Designing a nanobody against an Enterococcus Fe-containing alcohol dehydrogenase-like protein

The starting design was a 120-residue nanobody that sat on a mostly helical face of its target, an Fe-containing alcohol dehydrogenase-like C-terminal domain-containing protein from Enterococcus. Every structure and every verdict on binding here came from computation rather than experiment.

Target sequence: MKSSLSQSPKKEHYLGKTFIIEQNNTAKERFLSNNIEFILHLATIYLVKEEQTTVTDRLIEALIRDLMDTTLKVSIDQINQLEPTSILNTISHPDYSWNAMNLQDYSSLQKMSSELSYSFNISKTAALSIVWPNWARMVYCKHVERFVLFAKNILSVDSQRGDKEAALMGIHEVEAFFQTLHLPTTLEDLGITSTDTAFDDLAKKNTNSDIYTLLKYL

Starting nanobody: QVQLVESGGGMVQPGGSLRLSCAASGFIFKHSIMSWVRRAPGKGPEWVSDIYANGSETWYADSVKGRFTISRDNAKNTLYLQMNSLKPEDTALYYCARHGGKLLGNGEHWGQGTQVTVSS

Backbone model:
Amino acid sequence: MKSSLSQSPKKEHYLGKTFIIEQNNTAKERFLSNNIEFILHLATIYLVKEEQTTVTDRLIEALIRDLMDTTLKVSIDQINQLEPTSILNTISHPDYSWNAMNLQDYSSLQKMSSELSYSFNISKTAALSIVWPNWARMVYCKHVERFVLFAKNILSVDSQRGDKEAALMGIHEVEAFFQTLHLPTTLEDLGITSTDTAFDDLAKKNTNSDIYTLLKYL
Amino acid sequence: QVQLVESGGGMVQPGGSLRLSCAASGFIFKHSIMSWVRRAPGKGPEWVSDIYANGSETWYADSVKGRFTISRDNAKNTLYLQMNSLKPEDTALYYCARHGGKLLGNGEHWGQGTQVTVSS
């Protein structure tokens, strides 16, 4: 019989501690973290790759929608299923393999996320939830049609007011997804301000880089 | 409970200016896209302007572009609409609204509105 207290708290710890979801090691926490990282892997490639077929797009859209829905339902204990049930294995698709690291915008996202994770001692998932929306706002102008399609087909965004607004509303919906999962979307959510020495150290280290530009908006 | 309280309406002559405010509570204001919507006498609602959560982007209906400026102060949980060069056609009840997110099922919320009347 379990005690009245959980043995593996689900909360990420901020400020002065390593924020590693894996340290809590519950099956639920591992499932949520893996799903979030896989969602962002698929979404990022969808958004920045230049060559796609209509069939591939429809498959990826369905997979992302299912992953997001399942992740939300598991997060509030609406369902207890922790195994993929109807998700196609798109990782074997050549366009969506982990070899996608050759895409420049994908590589810059991963680099920025790693730098944030190391500099503030936070989990990879928490670093991604902060970086991804701001990375998306930095790059969407290069991929406007893809961001609009993503917003409309995955996130059900209304596009009556033009492509730029639709793209930005789609990014906002992903940010809201993180917020609902209790993930940080700003450094302020972690209690980190522009006067924090870790922030200053990172800014000095990365002057004239994408990370420096990103820091202005975190 | 979400609350949006508009203020700053009133009577003004054509060509005049007003500044509307909206005090927000019951939700995390800085995470929300905010809007102004107006309802003229005998007409349905008309979208006026949107502002992104961090304030970095704004959008306007064609009928108000160049005359109206939306802004926000996330530290004070307050939304603003600066209305310049007002015309009789701007006469309406002006509502502050929070955008509803489709993914999370959050409904759109409106305030009670503040009346703007533009007449000689």

Numbering runs sequentially along each chain, without an antibody scheme. In CDR1, H31 lay against target Q179, and I33 against target M169 and H172. In CDR2, Y52 rested on target R137, L168 and H172, hydrogen bonding to R137 and the L168 backbone, while the nanobody's D50 formed a salt bridge with target R161. In CDR3, L103 touched target M68, and L104 met target L72, A176 and T180. Each step made substitutions in the parent sequence, the best nanobody so far, and was compared with it.

1. H31R/L103F/E108D ranked higher and became the parent sequence. Where leucine had reached only target M68, F103 also met L72, L155, A176 and F177, and its backbone hydrogen bonded to target E173. The larger ring plausibly filled this hydrophobic pocket better. R31 added a salt bridge to target D189, despite approaching the target's positive K17, while position 108 stayed out of steady contact. No single substitution could be credited.

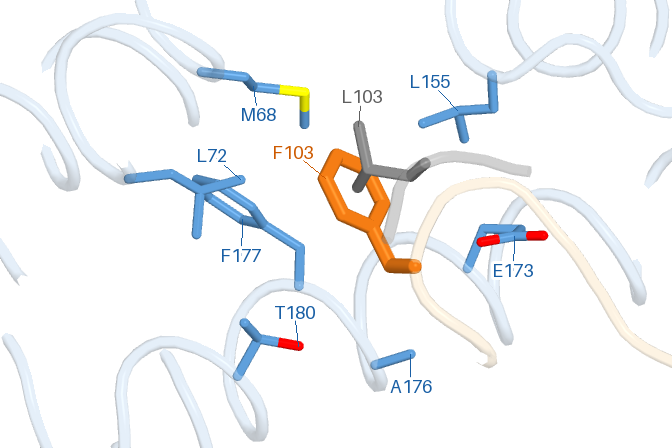
L103F, with the old side chain in gray, the new one in orange, and target residues including M68, L72, L155 and F177 in blue. Dashes in these pictures mark polar contacts in a single prediction; a bond that most other predictions lack is treated as absent in the text.

2. With A53P/G101S the modelled interface improved, and both substitutions were kept. Alanine had only grazed target H172, whereas P53 settled against it. S101 supplied a hydroxyl that hydrogen bonded to target E173, which glycine had hardly reached. Either could explain the gain.

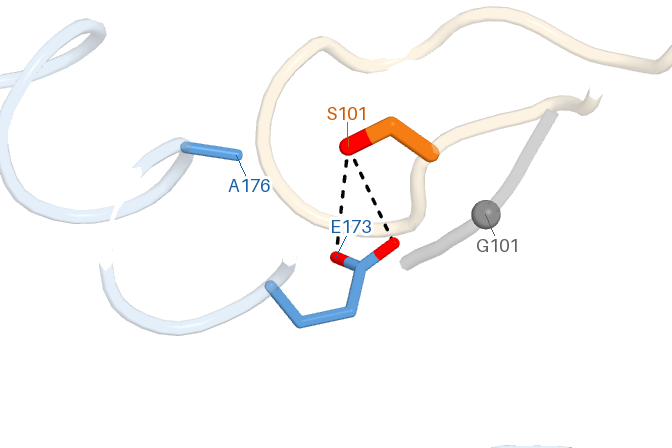
G101S beside target E173 and A176.

3. R31F/F103I was expected to reduce affinity and was dropped. F31 lay against target Y14 and Q179 but lost the D189 salt bridge. I103 retained only target E173 and F177, suggesting that a shorter, branched side chain could not span the pocket.

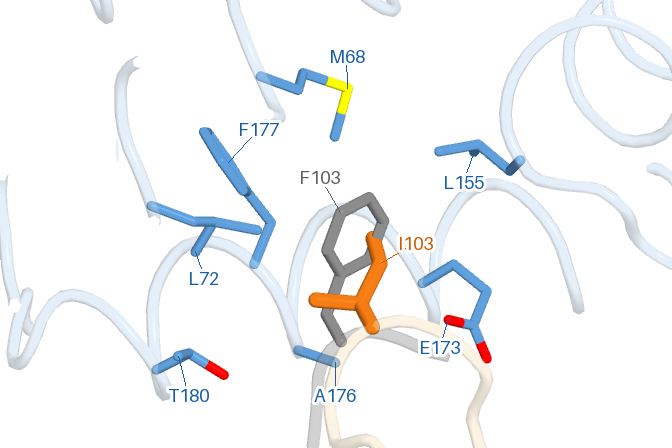
F103I among target M68, L72, L155, E173 and F177.

4. I33Q/E57Y/K102H ranked about the same, so the parent sequence stood. Q33 traded contact with target M169 and H172 for a hydrogen bond to E165. Y57 kept glutamate's contact with target L168 and added R137, while H102 lost lysine's hydrogen bond to the target I154 backbone. Gains and losses may have cancelled.

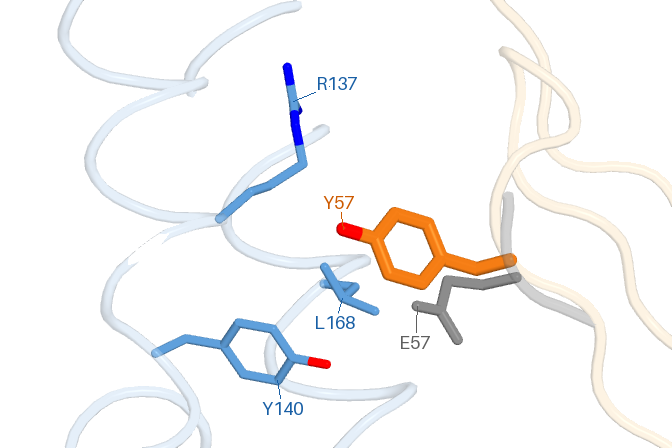
E57Y near target R137, Y140 and L168.

5. The modelled interaction got much weaker with I33L/Y52E/L104Y, which was discarded. E52 still touched target L168 but lost both of tyrosine's hydrogen bonds and its contacts with R137 and H172. L33 scarcely reached target M169. A new hydrogen bond from Y104 to target Q179 apparently could not compensate.

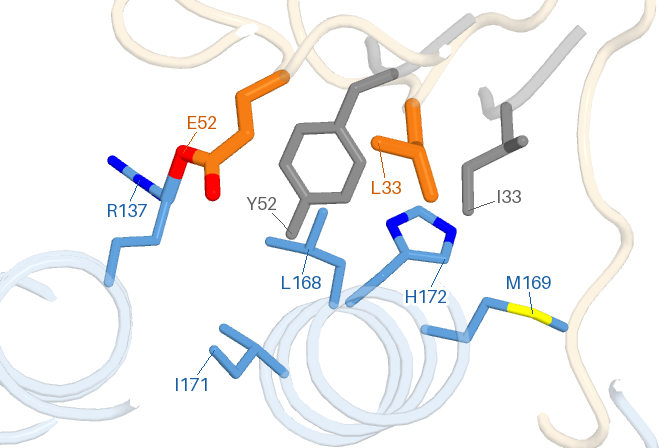
Y52E and I33L with target R137, L168, M169 and H172.

6. R31Q/G100R/S101Y ranked far lower and was not kept. Neutral Q31 gave up the salt bridge to target D189, and R100, like glycine, only brushed target E173. Y101 exchanged serine's hydrogen bond to target E173 for one to H172, while neighbouring F103 lost its hold on target E173. The added bulk may have disturbed CDR3.

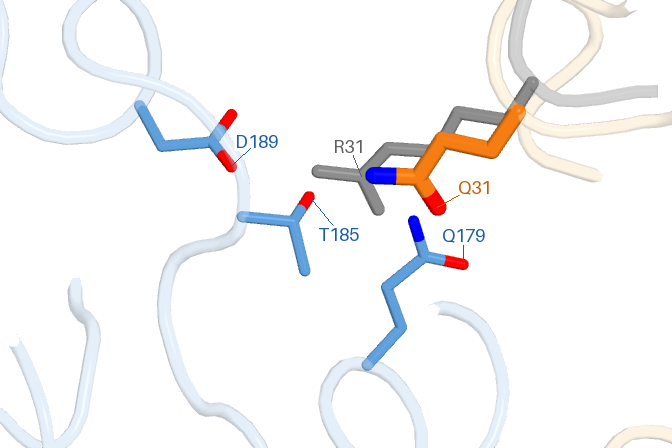
R31Q near target Q179, T185 and D189.

7. Y52E/E57D/S101P was expected to hurt badly and was rejected. The nanobody could not be placed reliably, so its new contacts were unknown. Removing the Y52 ring and the S101 hydroxyl, both used in the parent's interface, was a plausible cause.

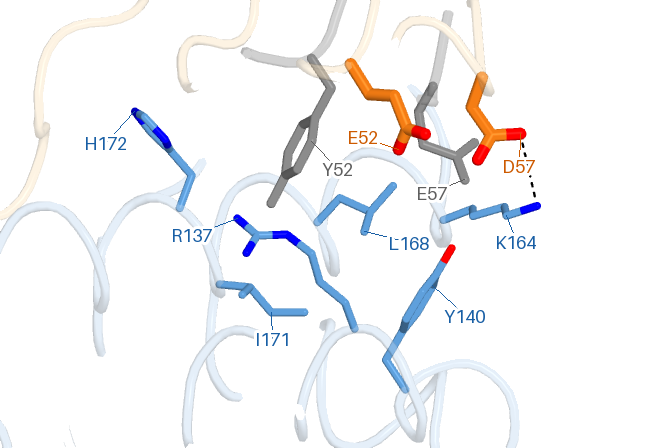
Y52E and E57D with target R137, K164, L168 and H172.

8. R31Y/S32Y/H99L was expected to enhance affinity and became the parent sequence. Y31 stayed against target Q179 but lost arginine's salt bridge to D189 and backbone hydrogen bond to H172. Y32, like serine, only skimmed target H172, and L99 lost histidine's contact with target M169. These changes did not explain the gain. It may have been indirect, since the nanobody's I28 now met target K17, its K30 switched from target E188 to D189, and its K102 reached target L155.

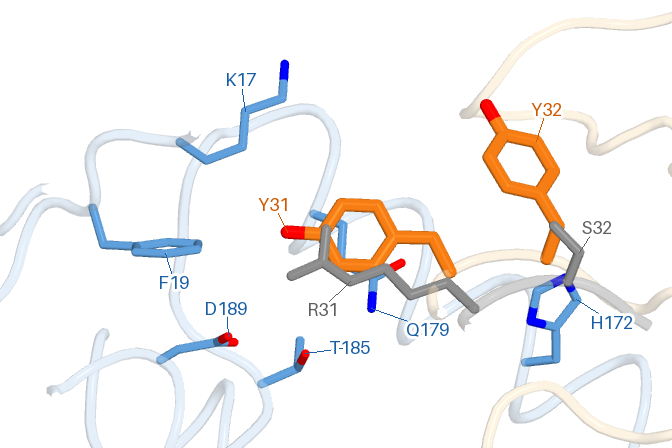
R31Y and S32Y with target K17, H172, Q179 and D189.

9. The modelled interface deteriorated sharply with Y31H/Y52D/N54W, and the parent was retained. The nanobody shifted, with H31 moving from target Q179 to hydrogen bond with R137, E175 and Y217. W54 spread over target N134, R137, M138 and Y217, where asparagine had made little contact. D52, however, lost nearly all of tyrosine's interactions, which the new contacts seemingly could not replace.

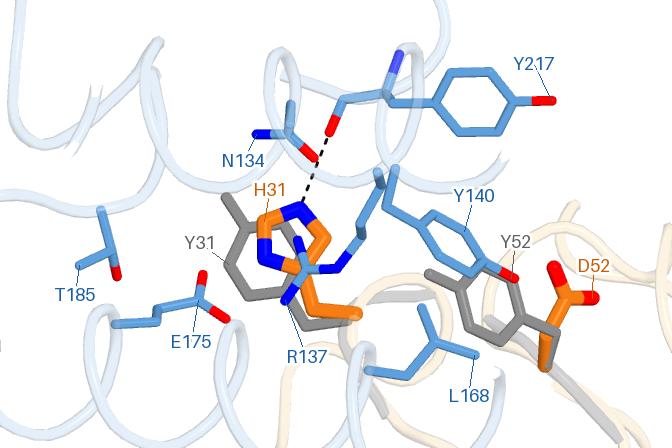
Y31H and Y52D with target R137, L168, E175 and Y217, the old binder overlaid on the new pose.

10. P53S/E57Y/K102W ranked much lower and was set aside. No dependable pose emerged to explain why. Since E57Y had appeared without net harm in step 4, suspicion fell on losing P53 against target H172 or putting bulky W102 near target L155.

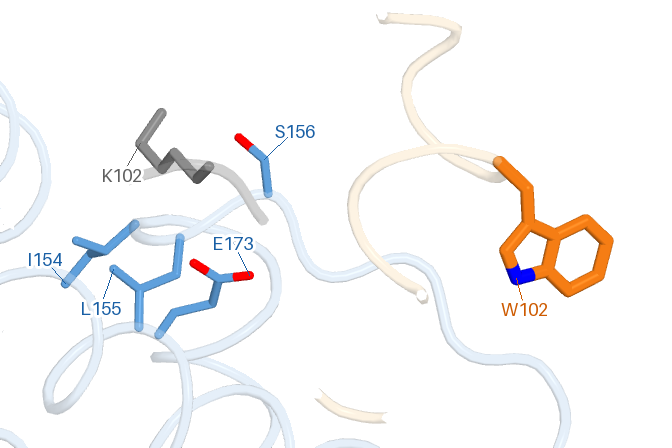
K102W near target I154, L155, S156 and E173, the variant overlaid on the earlier design's pose.

11. P53T/F103L weakened the modelled interaction and was dropped. T53 hardly reached target H172, on which proline had rested. L103 kept target M68, L155, E173 and F177 but lost L72, A176 and the backbone hydrogen bond to T180. As in step 3, an aliphatic side chain seemed to fill the pocket less completely than phenylalanine.

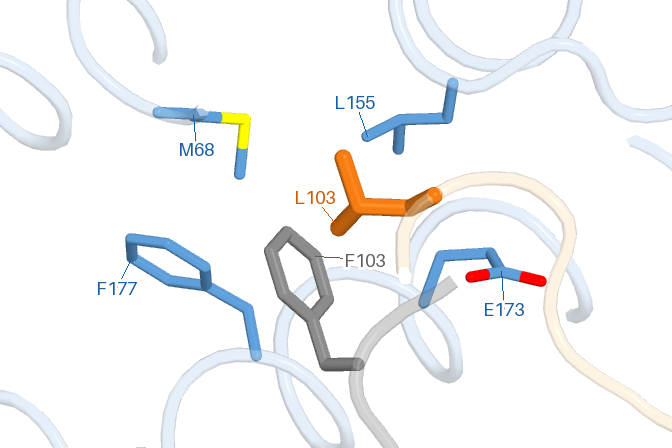
F103L with target M68, L155, E173 and F177, the old binder overlaid on the new pose.

12. A large loss of affinity was expected from I33H/G100E/K102W, so the parent stayed. The pose was too uncertain to assign contacts. Repulsion between E100 and target E173 was one possibility, and a poor fit of the rings at nanobody positions 33 and 102 was another.

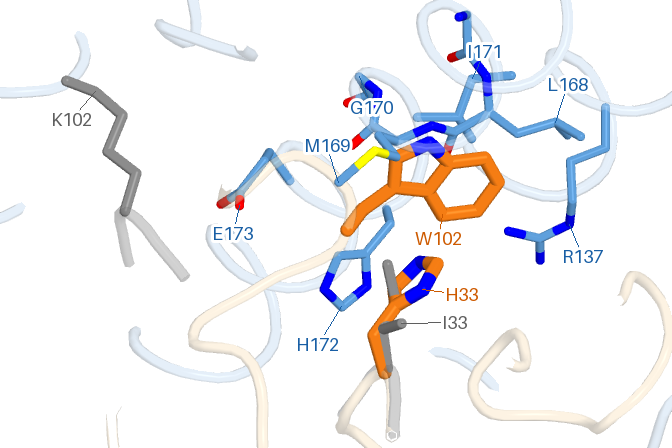
K102W and I33H with target M169, H172 and E173, the variant overlaid on the earlier design's pose.

13. I28Y/Y31T/F103N ranked far lower and was discarded. Y28 added target L15 to the existing K17 contact, and T31 kept target Q179 while gaining a backbone hydrogen bond to H172. N103 hydrogen bonded to target E173 but left M68, L72 and L155. Polar bonds appeared to be a poor exchange for covering those hydrophobic side chains.

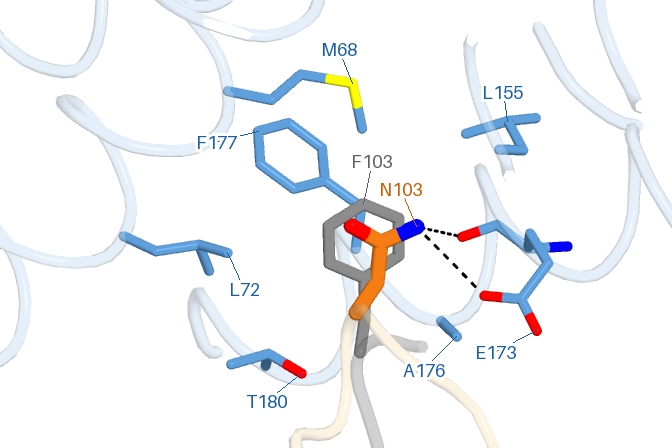
F103N among target M68, L72, L155, E173 and F177.

14. Y31T/L104R was expected to hurt and was not adopted. T31 lost tyrosine's contact with target Q179, and CDR1 also let go of target K17 and D189. R104 gained hydrogen bonds to target H172 and Q179 and kept A176, but lost leucine's contact with T180. Either loop could have been responsible.

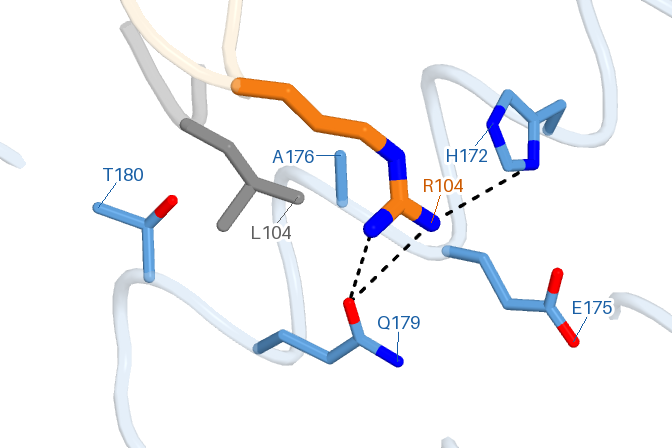
L104R beside target H172, A176, Q179 and T180.

15. With Y52T/L104T the modelled interface deteriorated greatly, and neither substitution was kept. T52 still touched target R137 and L168, but without tyrosine's hydrogen bonds or its H172 contact. T104 made no lasting contact where leucine had covered target A176 and T180. Threonine was probably too short at one or both sites.

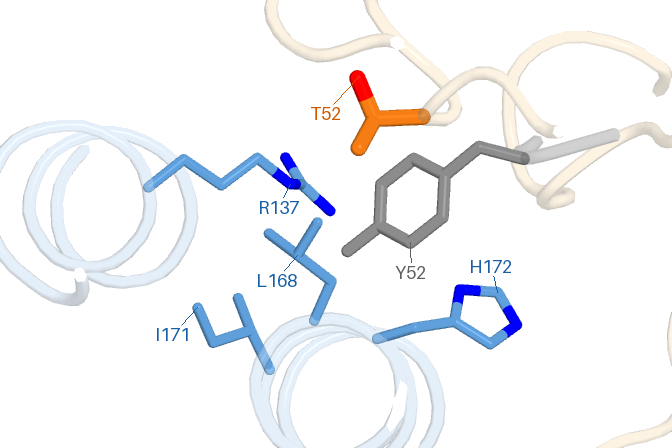
Y52T with target R137, L168, I171 and H172.

16. I33Y/K102Y made the modelled interaction much weaker and was rejected. Y33 kept isoleucine's partners and added a hydrogen bond to the target M169 backbone. However, Y102 lost lysine's contact with target L155, Y52 lost its hydrogen bond to target L168, and L104 left target T180. The rings may have displaced their neighbours, though these modest changes hardly explained so large a drop.

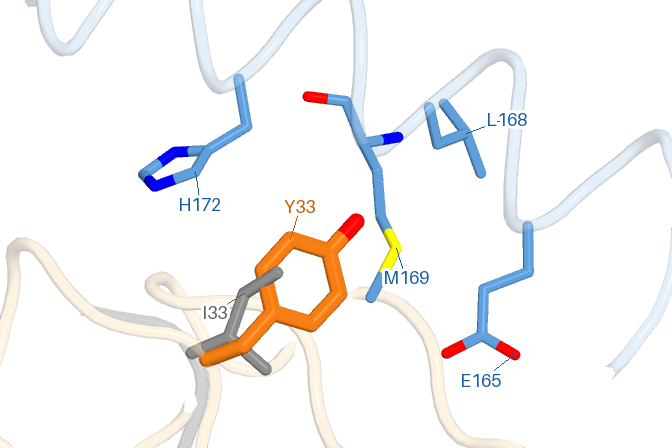
I33Y near target E165, L168, M169 and H172.

17. Y52L/K102W/F103S ranked far lower, leaving the parent unchanged. Of tyrosine's contacts, L52 retained only a glancing one with target H172. S103 hydrogen bonded to target E173 but gave up M68, L72 and L155, which the nanobody's W102 covered instead. Filling the pocket from the adjacent position apparently could not offset losing both original rings.

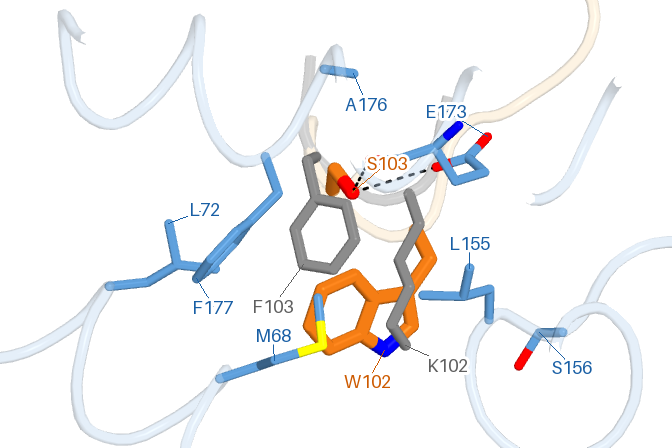
F103S and K102W among target M68, L72, L155, E173 and F177.

The best design overall came from step 8 and differed from the start by H31Y/S32Y/A53P/H99L/G101S/L103F/E108D. It ranked far higher than the starting nanobody, and its interface was predicted with confidence.

Final nanobody: QVQLVESGGGMVQPGGSLRLSCAASGFIFKYYIMSWVRRAPGKGPEWVSDIYPNGSETWYADSVKGRFTISRDNAKNTLYLQMNSLKPEDTALYYCARLGSKFLGNGDHWGQGTQVTVSS

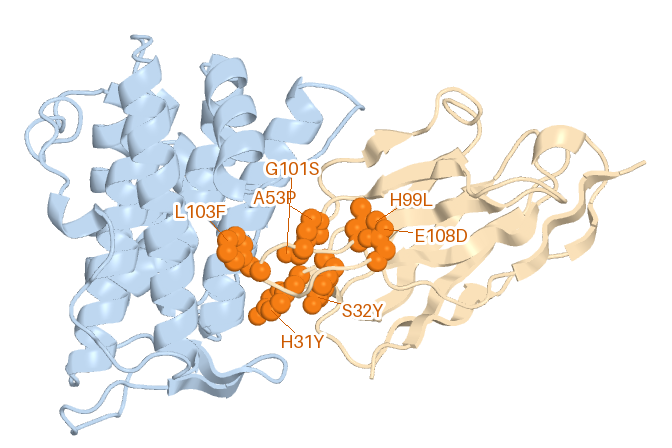
The final complex, with the target in pale blue, the nanobody in pale orange, and side chains that differ from the start as orange spheres.

The predictions favored two aromatic anchors on the nanobody: phenylalanine at 103 for the target pocket of M68, L72, L155, A176 and F177, and tyrosine at 52 to cover and hydrogen bond with target R137 and L168. Every variant that replaced either ranked lower, although substitutions always came in groups, so individual roles remained inferences.

Around these anchors, the predictions favored compact side chains, with I33 on target M169, P53 on target H172 and the S101 hydroxyl on target E173. They also favored hydrophobic L104 on target A176 and T180, and a CDR1 that reached target K17, Q179 and D189. They argued against smaller or polar replacements for the anchors, even those offering new hydrogen bonds, and more tentatively against charge at nanobody position 100, tyrosine or proline at 101, and tryptophan or tyrosine at 102.